# Reading an antibody interface on a histidine phosphotransferase

Our starting design is an antibody Fv sitting on a largely helical face of a histidine phosphotransferase from a Flavobacteriaceae bacterium. Every structure and outcome here is a computational prediction, untested by experiment.

Target sequence: MAYDLKQVEELADGDNEFKVTLVKAFVEEIPQDIQALEEAVNTKDHALTYQMAHKMKPNFMMFGRSDLMLLALSIEKRGKAEESFDEIAESFKELKAQTSLMIKAIVADFSF

Starting design: VH: EVQLVESGGGLIQPGGSLRLSCAASGLTLSDYFMHWVRQAPGKGLEWVSVLAIFGGAAYADSVKGRFTISRNNSKNTLYLQMNSLRAEDTAIYYCARLDDLSLDSWGQGTLVTVSS VL: DIQMTQSPSSVSASVGDRVTITCRASQGIDDLLAWYQQKPGKAPQLLIYAADILESGVPPRFSGSGSGTDFTLTITSLQPEDFASYYCQQTYDMVRLTFGGGTKVEIK

This is the structural model for those sequences.
């Protein structure tokens, strides 16, 4: 499952315009967050790595991707513990790939 | 240190209104999903409401239409406006922060008693 | 809403006993379950999140397990400070949270 909108719809409470606004904000914001996280990982900035990974977690949950939320959590914890960037980079590679597929599916479904 | 301090509880007659406040320190409220959870005397925990980071709110069916959750960012304070209060709304009301898939920070609670 | 069924509702136990509390979700929730401890007159405190991850400062005698629909909280050697009420809570739906009915652990 590439994403689901159950929680977005609970917040929108039948307001389709608000729902579309939330979805659009997500597809615009998350690529920027991934880019910032990528830069933090590439420059081996532990603090920025865990801050960006932390920021992204609610978005993944809101769109039904608890697996990506947990992956971001692992990156956050490794960054906070100042662990090697070898393991962080491996997890980030998976996060980036899966987020790209998710965004692509949403863009296709909503005809953005 | 994260601190959440609820206030505004008290004794009110059925049909009355109260506004609960949750003052936060050590965190910025607008960065988190914030929840109200209540506990009737001798009973378990019951979710009441959420205010999402992105805007938007949701409510338990038992309070929808009567309660309104809101936030004042400049005061870093969460609110629960409770209207048309009923005896079954009698409870300790907690505000709590959702972080890392859990309610990791709770206030001490404020008691609301709805009685004739 | 996701229904959380918690059992037992109470248990009488002695210091040193092993105590097991179970929680069942009405649908699959992956490992998105938290456990809370609440002492009389106090707010709940987080013990475990993501089914099996201990919150900082929680003693290792507490453990969580399970995934999908069936979850367990275990206290391997009950201590005097562990006599409290325990609640499970799903976080699969972070908008509409739901709690188990609670388990009161009492001194025998």

Numbering is sequential along each chain. Antibody residues are marked heavy-chain or light-chain, and all others belong to the target.

Heavy-chain CDR-H2 lies against Leu11, Leu22 and Pro58, while CDR-H3 reaches Lys57, Met61 and Met69. Light-chain CDR-L3 runs from Gln7 and Glu10 to Met61 and Met62, and CDR-L1 meets Ser66. Each round modifies the reference, the best design so far.

## Round 1: light-chain Asp30→Ser, Asp93→Arg and Met94→Phe

Light-chain Asp30 hydrogen-bonds to Ser66, light-chain Asp93 sits near the like-charged Glu10, and light-chain Met94 packs against Pro58 and Met61. What affinity change should we expect?

A predicted decrease, so the starting design stays. The arginine pairs with Glu10, but the serine loses the Ser66 bond and the phenylalanine leaves Pro58. Those losses may outweigh the salt bridge.

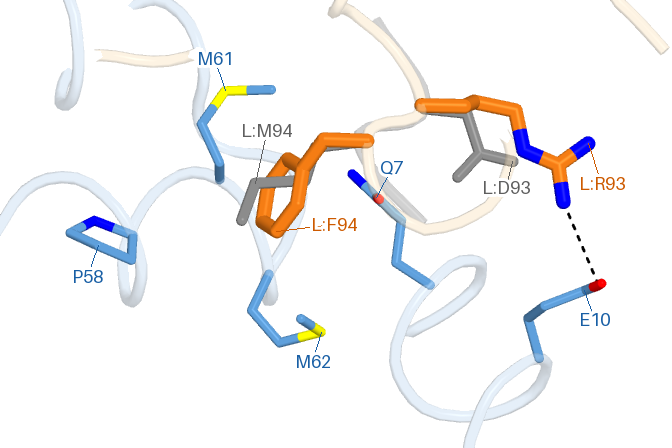
Light-chain Met94→Phe and Asp93→Arg beside Gln7, Glu10, Pro58, Met61 and Met62, with old side chains gray, new ones orange and target residues blue. Each close-up shows one of several predicted models, with close polar atoms joined by dashes; the text counts only contacts that most of the models share.

## Round 2: heavy-chain Ala57→Thr and light-chain Asp30→Asn

The alanine grazes Leu11, and the aspartate bonds to Ser66. A colleague thinks this variant binds more poorly. Do the predictions agree?

No, they favor it, and it becomes the reference. Asparagine keeps the Ser66 bond without a charge, while threonine brushes Glu10 and Leu11. Either could be responsible.

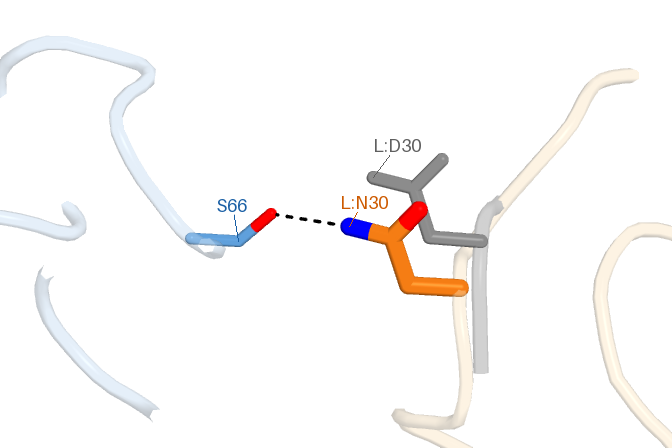
Light-chain Asp30→Asn beside Ser66.

## Round 3: light-chain Thr91→Phe

This CDR-L3 threonine only skims Met61. What is the likely effect of an aromatic ring?

A loss in predicted binding. Phenylalanine gets no better hold on Met61, so its bulk may simply crowd neighboring loops.

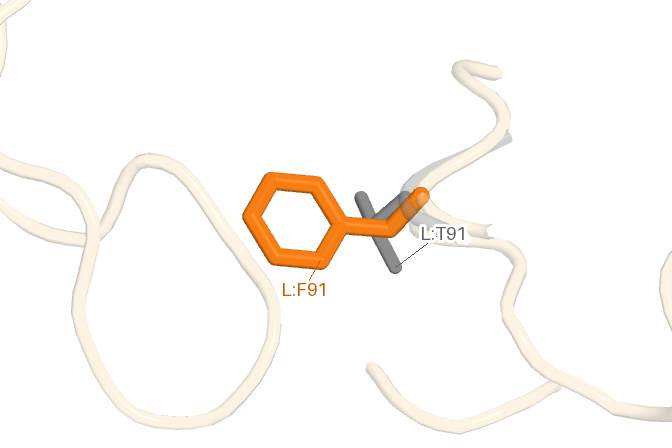
Light-chain Thr91→Phe, with no target residue close enough to draw.

## Round 4: heavy-chain Ile53→Tyr and Phe54→Trp

In CDR-H2, the isoleucine rests on Pro58 and the phenylalanine on Leu22 and Met62. How should affinity respond to enlarging both?

With a large predicted decrease. Tyrosine adds a hydrogen bond to Asn59, and tryptophan also reaches Leu11 and Phe26. These gains leave the result unexplained, though the rings may fit with strain.

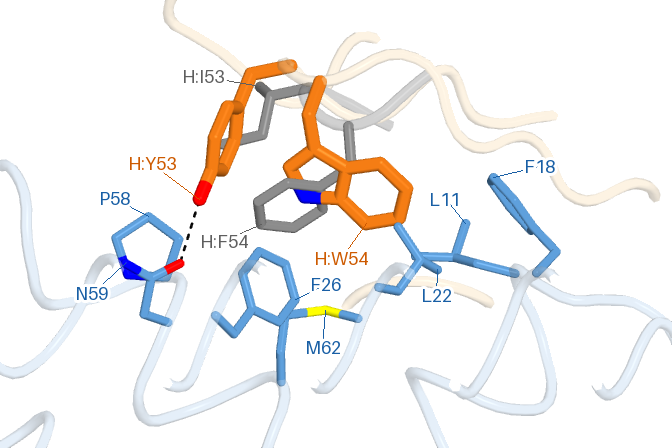
Heavy-chain Ile53→Tyr and Phe54→Trp near Leu11, Leu22, Phe26, Pro58 and Asn59.

## Round 5: heavy-chain Gly56→Ala and Asp99→Glu, light-chain Val95→Ala

The glycine grazes Leu11 and Phe18, the aspartate grazes His54, and the valine packs against Gln7, Glu10, Leu11 and Met62. Is our colleague right to expect weaker binding?

Yes, far weaker in the prediction. The complex cannot be placed reliably, so new contacts are unknown. Trimming the well-packed valine is one possible cause.

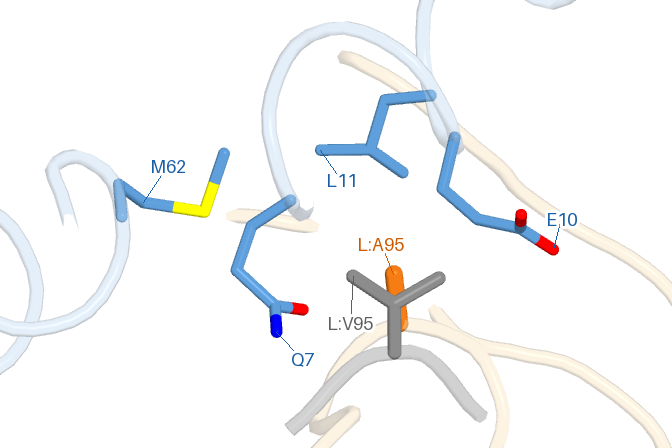
Light-chain Val95→Ala with Gln7, Glu10, Leu11 and Met62.

## Round 6: heavy-chain Ala52→Asp and Asp99→Glu

The alanine sits against Leu11, and the aspartate is just within reach of His54. What is likely to happen?

Predicted binding falls steeply, although the glutamate hydrogen-bonds to His54. The new aspartate presses a charge against hydrophobic Leu11, plausibly at a cost. However, heavy-chain Asp99→Glu is shared with round 5 and remains suspect too.

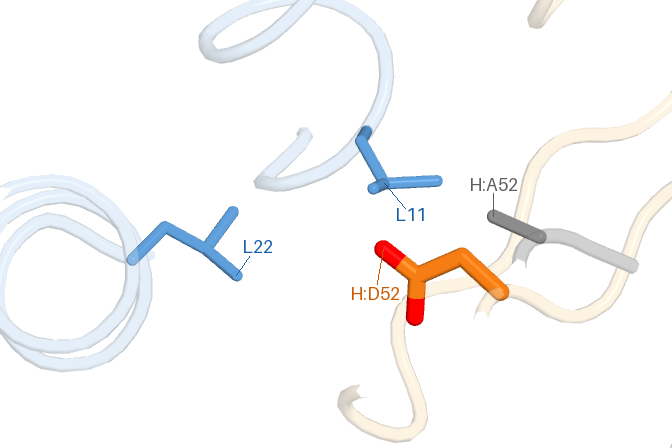
Heavy-chain Ala52→Asp near Leu11 and Leu22.

## Round 7: light-chain Val95→Thr

The valine that meets Gln7, Glu10, Leu11 and Met62 now swaps a methyl for a hydroxyl. What is the expected affinity change?

A large predicted decrease. Threonine keeps Gln7 and Leu11 but loses Glu10 and Met62. Since the shapes are so similar, this spot probably needs a fully nonpolar side chain.

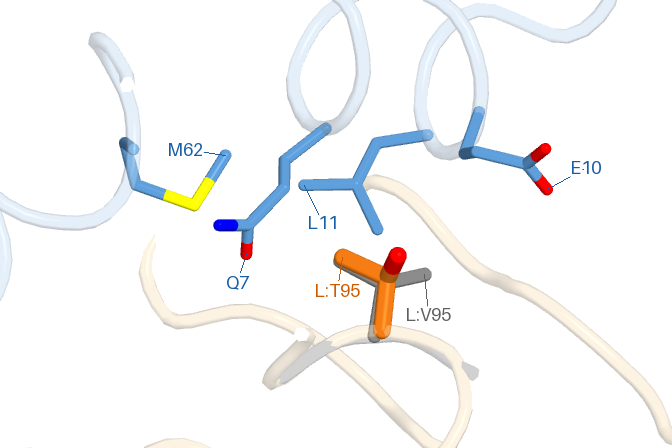
Light-chain Val95→Thr with Gln7, Glu10, Leu11 and Met62.

## Round 8: heavy-chain Phe54→Leu and light-chain Met94→Phe

The phenylalanine contacts Leu22 and Met62, the methionine Pro58 and Met61. Our colleague anticipates poorer binding. Would you agree?

The prediction does, by a wide margin. Leucine retains only Leu22. The new phenylalanine reaches Met62 but gives up Pro58 and the backbone hydrogen bond to Gln7. Either substitution could loosen the fit.

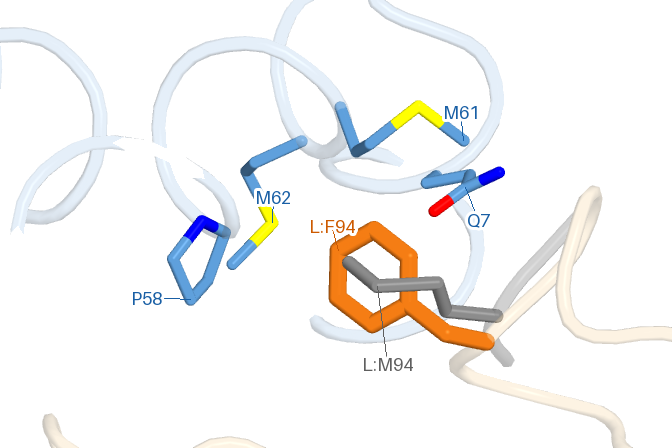
Light-chain Met94→Phe with Gln7, Pro58, Met61 and Met62.

## Round 9: heavy-chain Ala58→Phe, light-chain Tyr92→Lys and Asp93→Pro

The alanine brushes Glu10. The tyrosine lies on Ser66 and bonds to Gln7 through its backbone, while the aspartate pairs with Lys6. What is the likely effect?

A severe loss in predicted binding, with no dependable docked structure. Proline restricts the backbone and might distort CDR-L3, but the substitutions cannot be separated.

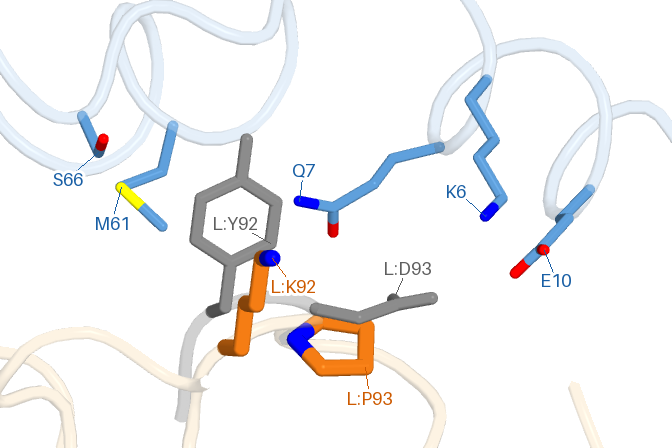
Light-chain Tyr92→Lys and Asp93→Pro near Lys6, Gln7, Glu10 and Ser66.

## Round 10: light-chain Asp31→Lys

This CDR-L1 aspartate makes no lasting contact with the target. What should reversing its charge do to affinity?

An increase is predicted, and the lysine is carried forward. It makes no lasting contact either, so contacts offer no explanation. Longer-range electrostatics might contribute.

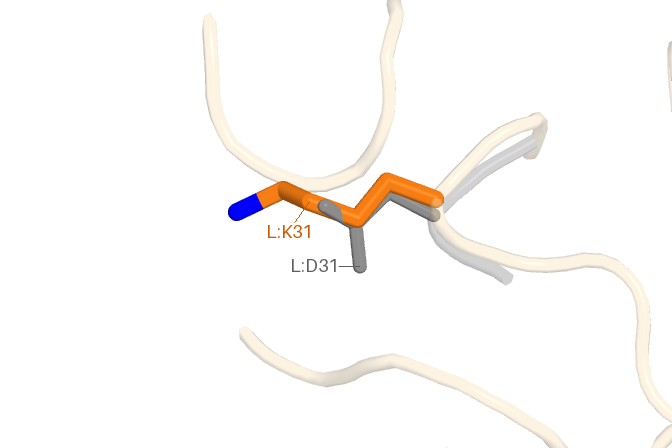
Light-chain Asp31→Lys, with no target residue close enough to draw.

## Round 11: heavy-chain Leu101→Phe and light-chain Asn30→Arg

The leucine lies on Met69 and Leu73, while the asparagine bonds to Ser66 and rests on Leu70. Is the variant a weaker binder, as our colleague suspects?

Yes, it is predicted to be much weaker. Phenylalanine trades Leu73 for Lys57 and Met61, and arginine keeps Ser66 but loses Leu70. One or both may be too bulky.

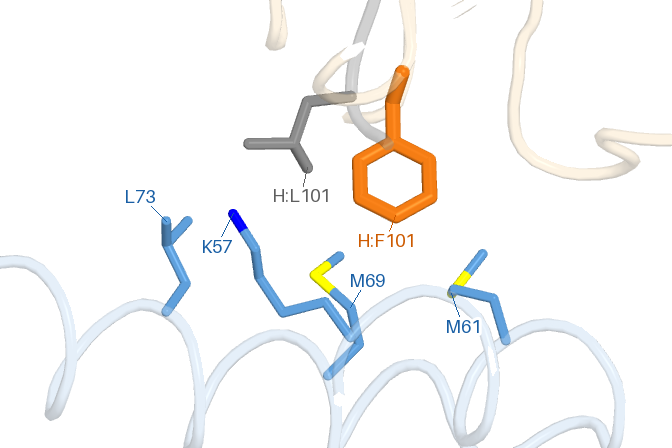
Heavy-chain Leu101→Phe among Lys57, Met61, Met69 and Leu73.

## Round 12: heavy-chain Phe54→Lys and Leu101→Met, light-chain Asp93→Asn

The phenylalanine now contacts Leu22, Phe26, Pro58, Asn59 and Met62. The leucine touches Met69 and Leu73, and the aspartate pairs with Lys6 but lies near Glu10. What would you expect?

A gain in predicted binding, and all three substitutions enter the reference. Lysine lays its hydrocarbon stem along Leu22, Ala25 and Phe26 and forms a salt bridge with Glu29. Methionine settles against Met61 and Met69. Asparagine gives up the Lys6 pairing but escapes repulsion from Glu10. Each could help, and none is tested alone.

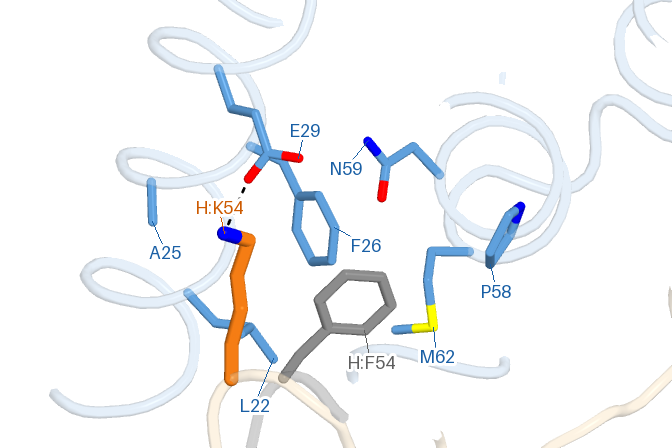
Heavy-chain Phe54→Lys near Leu22, Ala25, Phe26 and Glu29.

## Round 13: light-chain Tyr92→Thr and Arg96→Lys

The tyrosine lies on Ser66, and the arginine forms a salt bridge with Glu10. Which way should affinity move?

Down, according to the prediction. Threonine keeps the backbone bond to Gln7 but loses Ser66, and lysine hardly reaches Glu10. Preserving the charge does not seem enough to preserve the pairing.

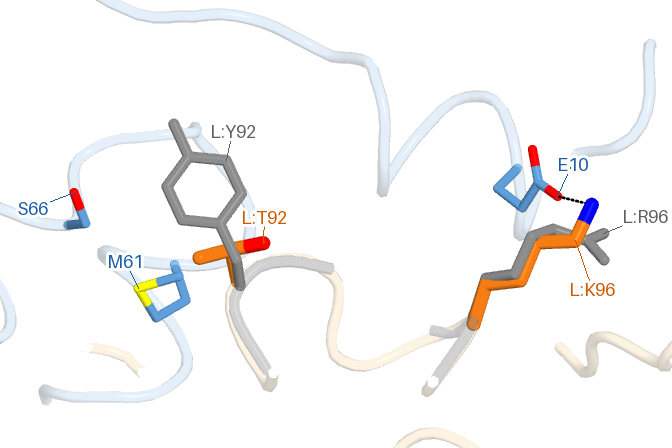
Light-chain Tyr92→Thr and Arg96→Lys with Glu10, Met61 and Ser66.

## Round 14: heavy-chain Gly56→Leu

This glycine lies just beside Leu11 and Phe18. Our colleague expects leucine to weaken binding. What is your view?

The prediction sides strongly with our colleague. Leucine packs against Leu11, Phe18 and Leu22, but heavy-chain Lys54 loses Leu22 and Ala25. The loop may need glycine's small size or backbone freedom, which would also fit round 5.

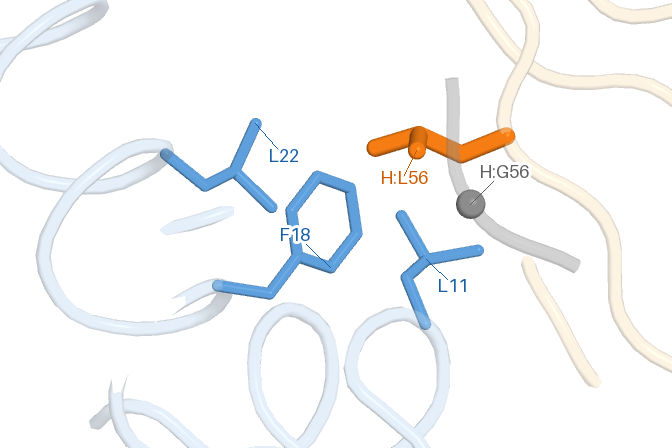
Heavy-chain Gly56→Leu beside Leu11, Phe18 and Leu22.

## Round 15: light-chain Thr91→Ser and Asn93→Asp

The threonine skims Met61, and the asparagine rests on Gln7. What is the likely effect?

No real change in predicted binding, so the reference stands. Serine still skims Met61. Aspartate regains Lys6, but light-chain Arg96 loses its salt bridge to Glu10, and these effects may cancel.

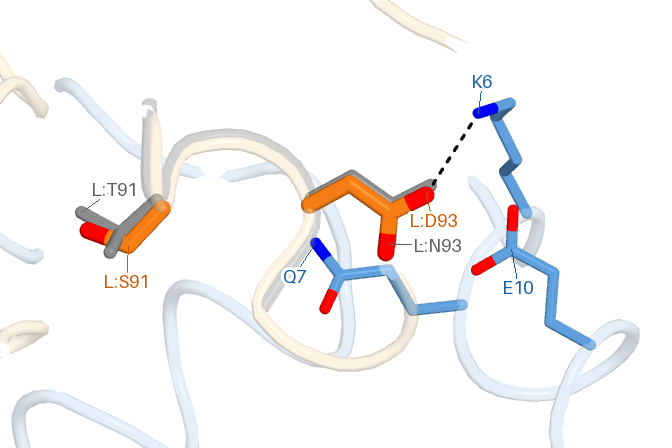
Light-chain Asn93→Asp and Thr91→Ser with Lys6, Gln7 and Glu10.

## Round 16: light-chain Lys31→Tyr and Met94→Ile

The lysine by now rests on Leu70, and the methionine spans Pro58, Met61 and Met62. What affinity change do you expect?

A large predicted decrease. Tyrosine only grazes Leu70, and isoleucine misses Pro58, as phenylalanine does in rounds 1 and 8. Methionine's flexible reach may matter, though it is never replaced alone.

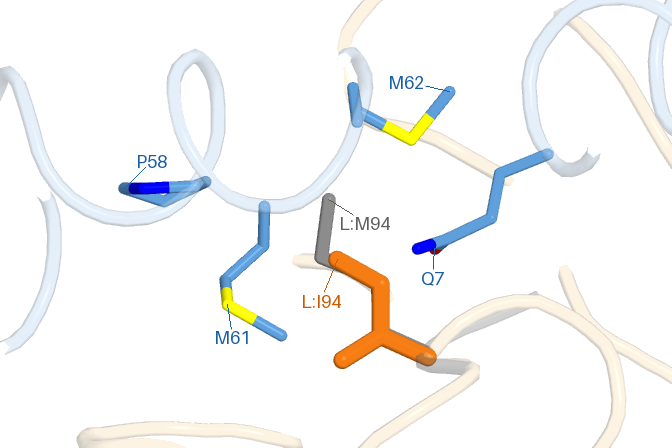
Light-chain Met94→Ile with Gln7, Pro58, Met61 and Met62.

## Round 17: light-chain Ile53→Leu

This CDR-L2 isoleucine packs against Leu73 and Lys77. Does leucine bind more poorly, as our colleague supposes?

No, predicted binding is comparable, and the reference keeps isoleucine. Leucine makes the same contacts, suggesting that branching matters little here.

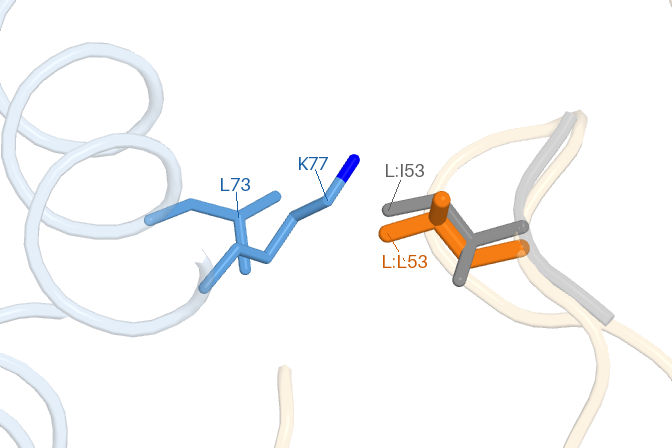
Light-chain Ile53→Leu beside Leu73 and Lys77.

## Round 18: light-chain Leu32→Val

This CDR-L1 leucine lies against Met61 and Met69. What is the likely effect of shortening it?

A gain in predicted binding, and valine is kept. It holds both methionines, while heavy-chain Met101 gains contact with Lys57. The smaller side chain may let its neighbors settle better.

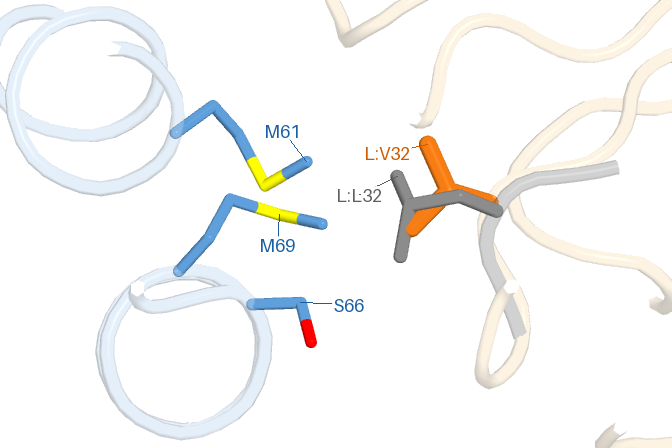
Light-chain Leu32→Val with Met61, Ser66 and Met69.

## What the target wants

The round 18 design is the best overall, with a confidently modelled interface and predicted binding far better than the start. It carries heavy-chain Phe54→Lys, Ala57→Thr and Leu101→Met, and light-chain Asp30→Asn, Asp31→Lys, Leu32→Val and Asp93→Asn.

Final design: VH: EVQLVESGGGLIQPGGSLRLSCAASGLTLSDYFMHWVRQAPGKGLEWVSVLAIKGGTAYADSVKGRFTISRNNSKNTLYLQMNSLRAEDTAIYYCARLDDMSLDSWGQGTLVTVSS VL: DIQMTQSPSSVSASVGDRVTITCRASQGINKVLAWYQQKPGKAPQLLIYAADILESGVPPRFSGSGSGTDFTLTITSLQPEDFASYYCQQTYNMVRLTFGGGTKVEIK

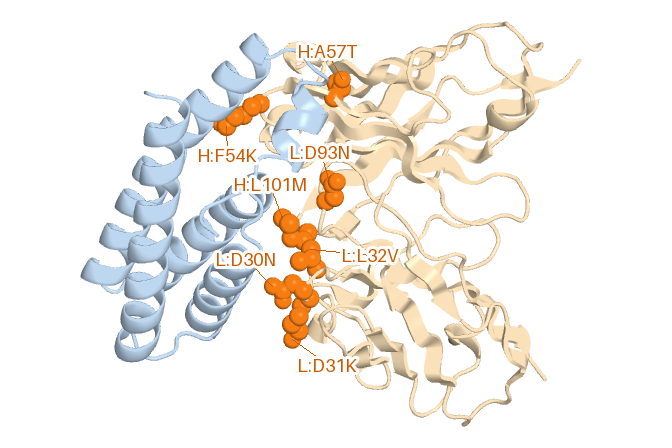
The final complex, with the target pale blue, the binder pale orange and substituted side chains as orange spheres.

The predictions favor compact or flexible nonpolar side chains over Leu11, Pro58, Met61, Met62 and Met69: heavy-chain Ala52 and Met101, and light-chain Val32, Met94 and Val95.

Around that patch, they favor heavy-chain Lys54 reaching Glu29, light-chain Arg96 pairing with Glu10, and light-chain Asn30 bonding to Ser66. Light-chain Lys31 is preferred to aspartate. The CDR-L3 backbone bonds to Gln7 persist, as do the salt bridges from heavy-chain Lys64 to Asp13 and heavy-chain Asp100 to Lys57.

They argue against polar groups beside Leu11, bulk at light-chain position 91, and replacing heavy-chain Gly56. Extra contacts are a poor guide when making them displaces a well-fitted neighbor.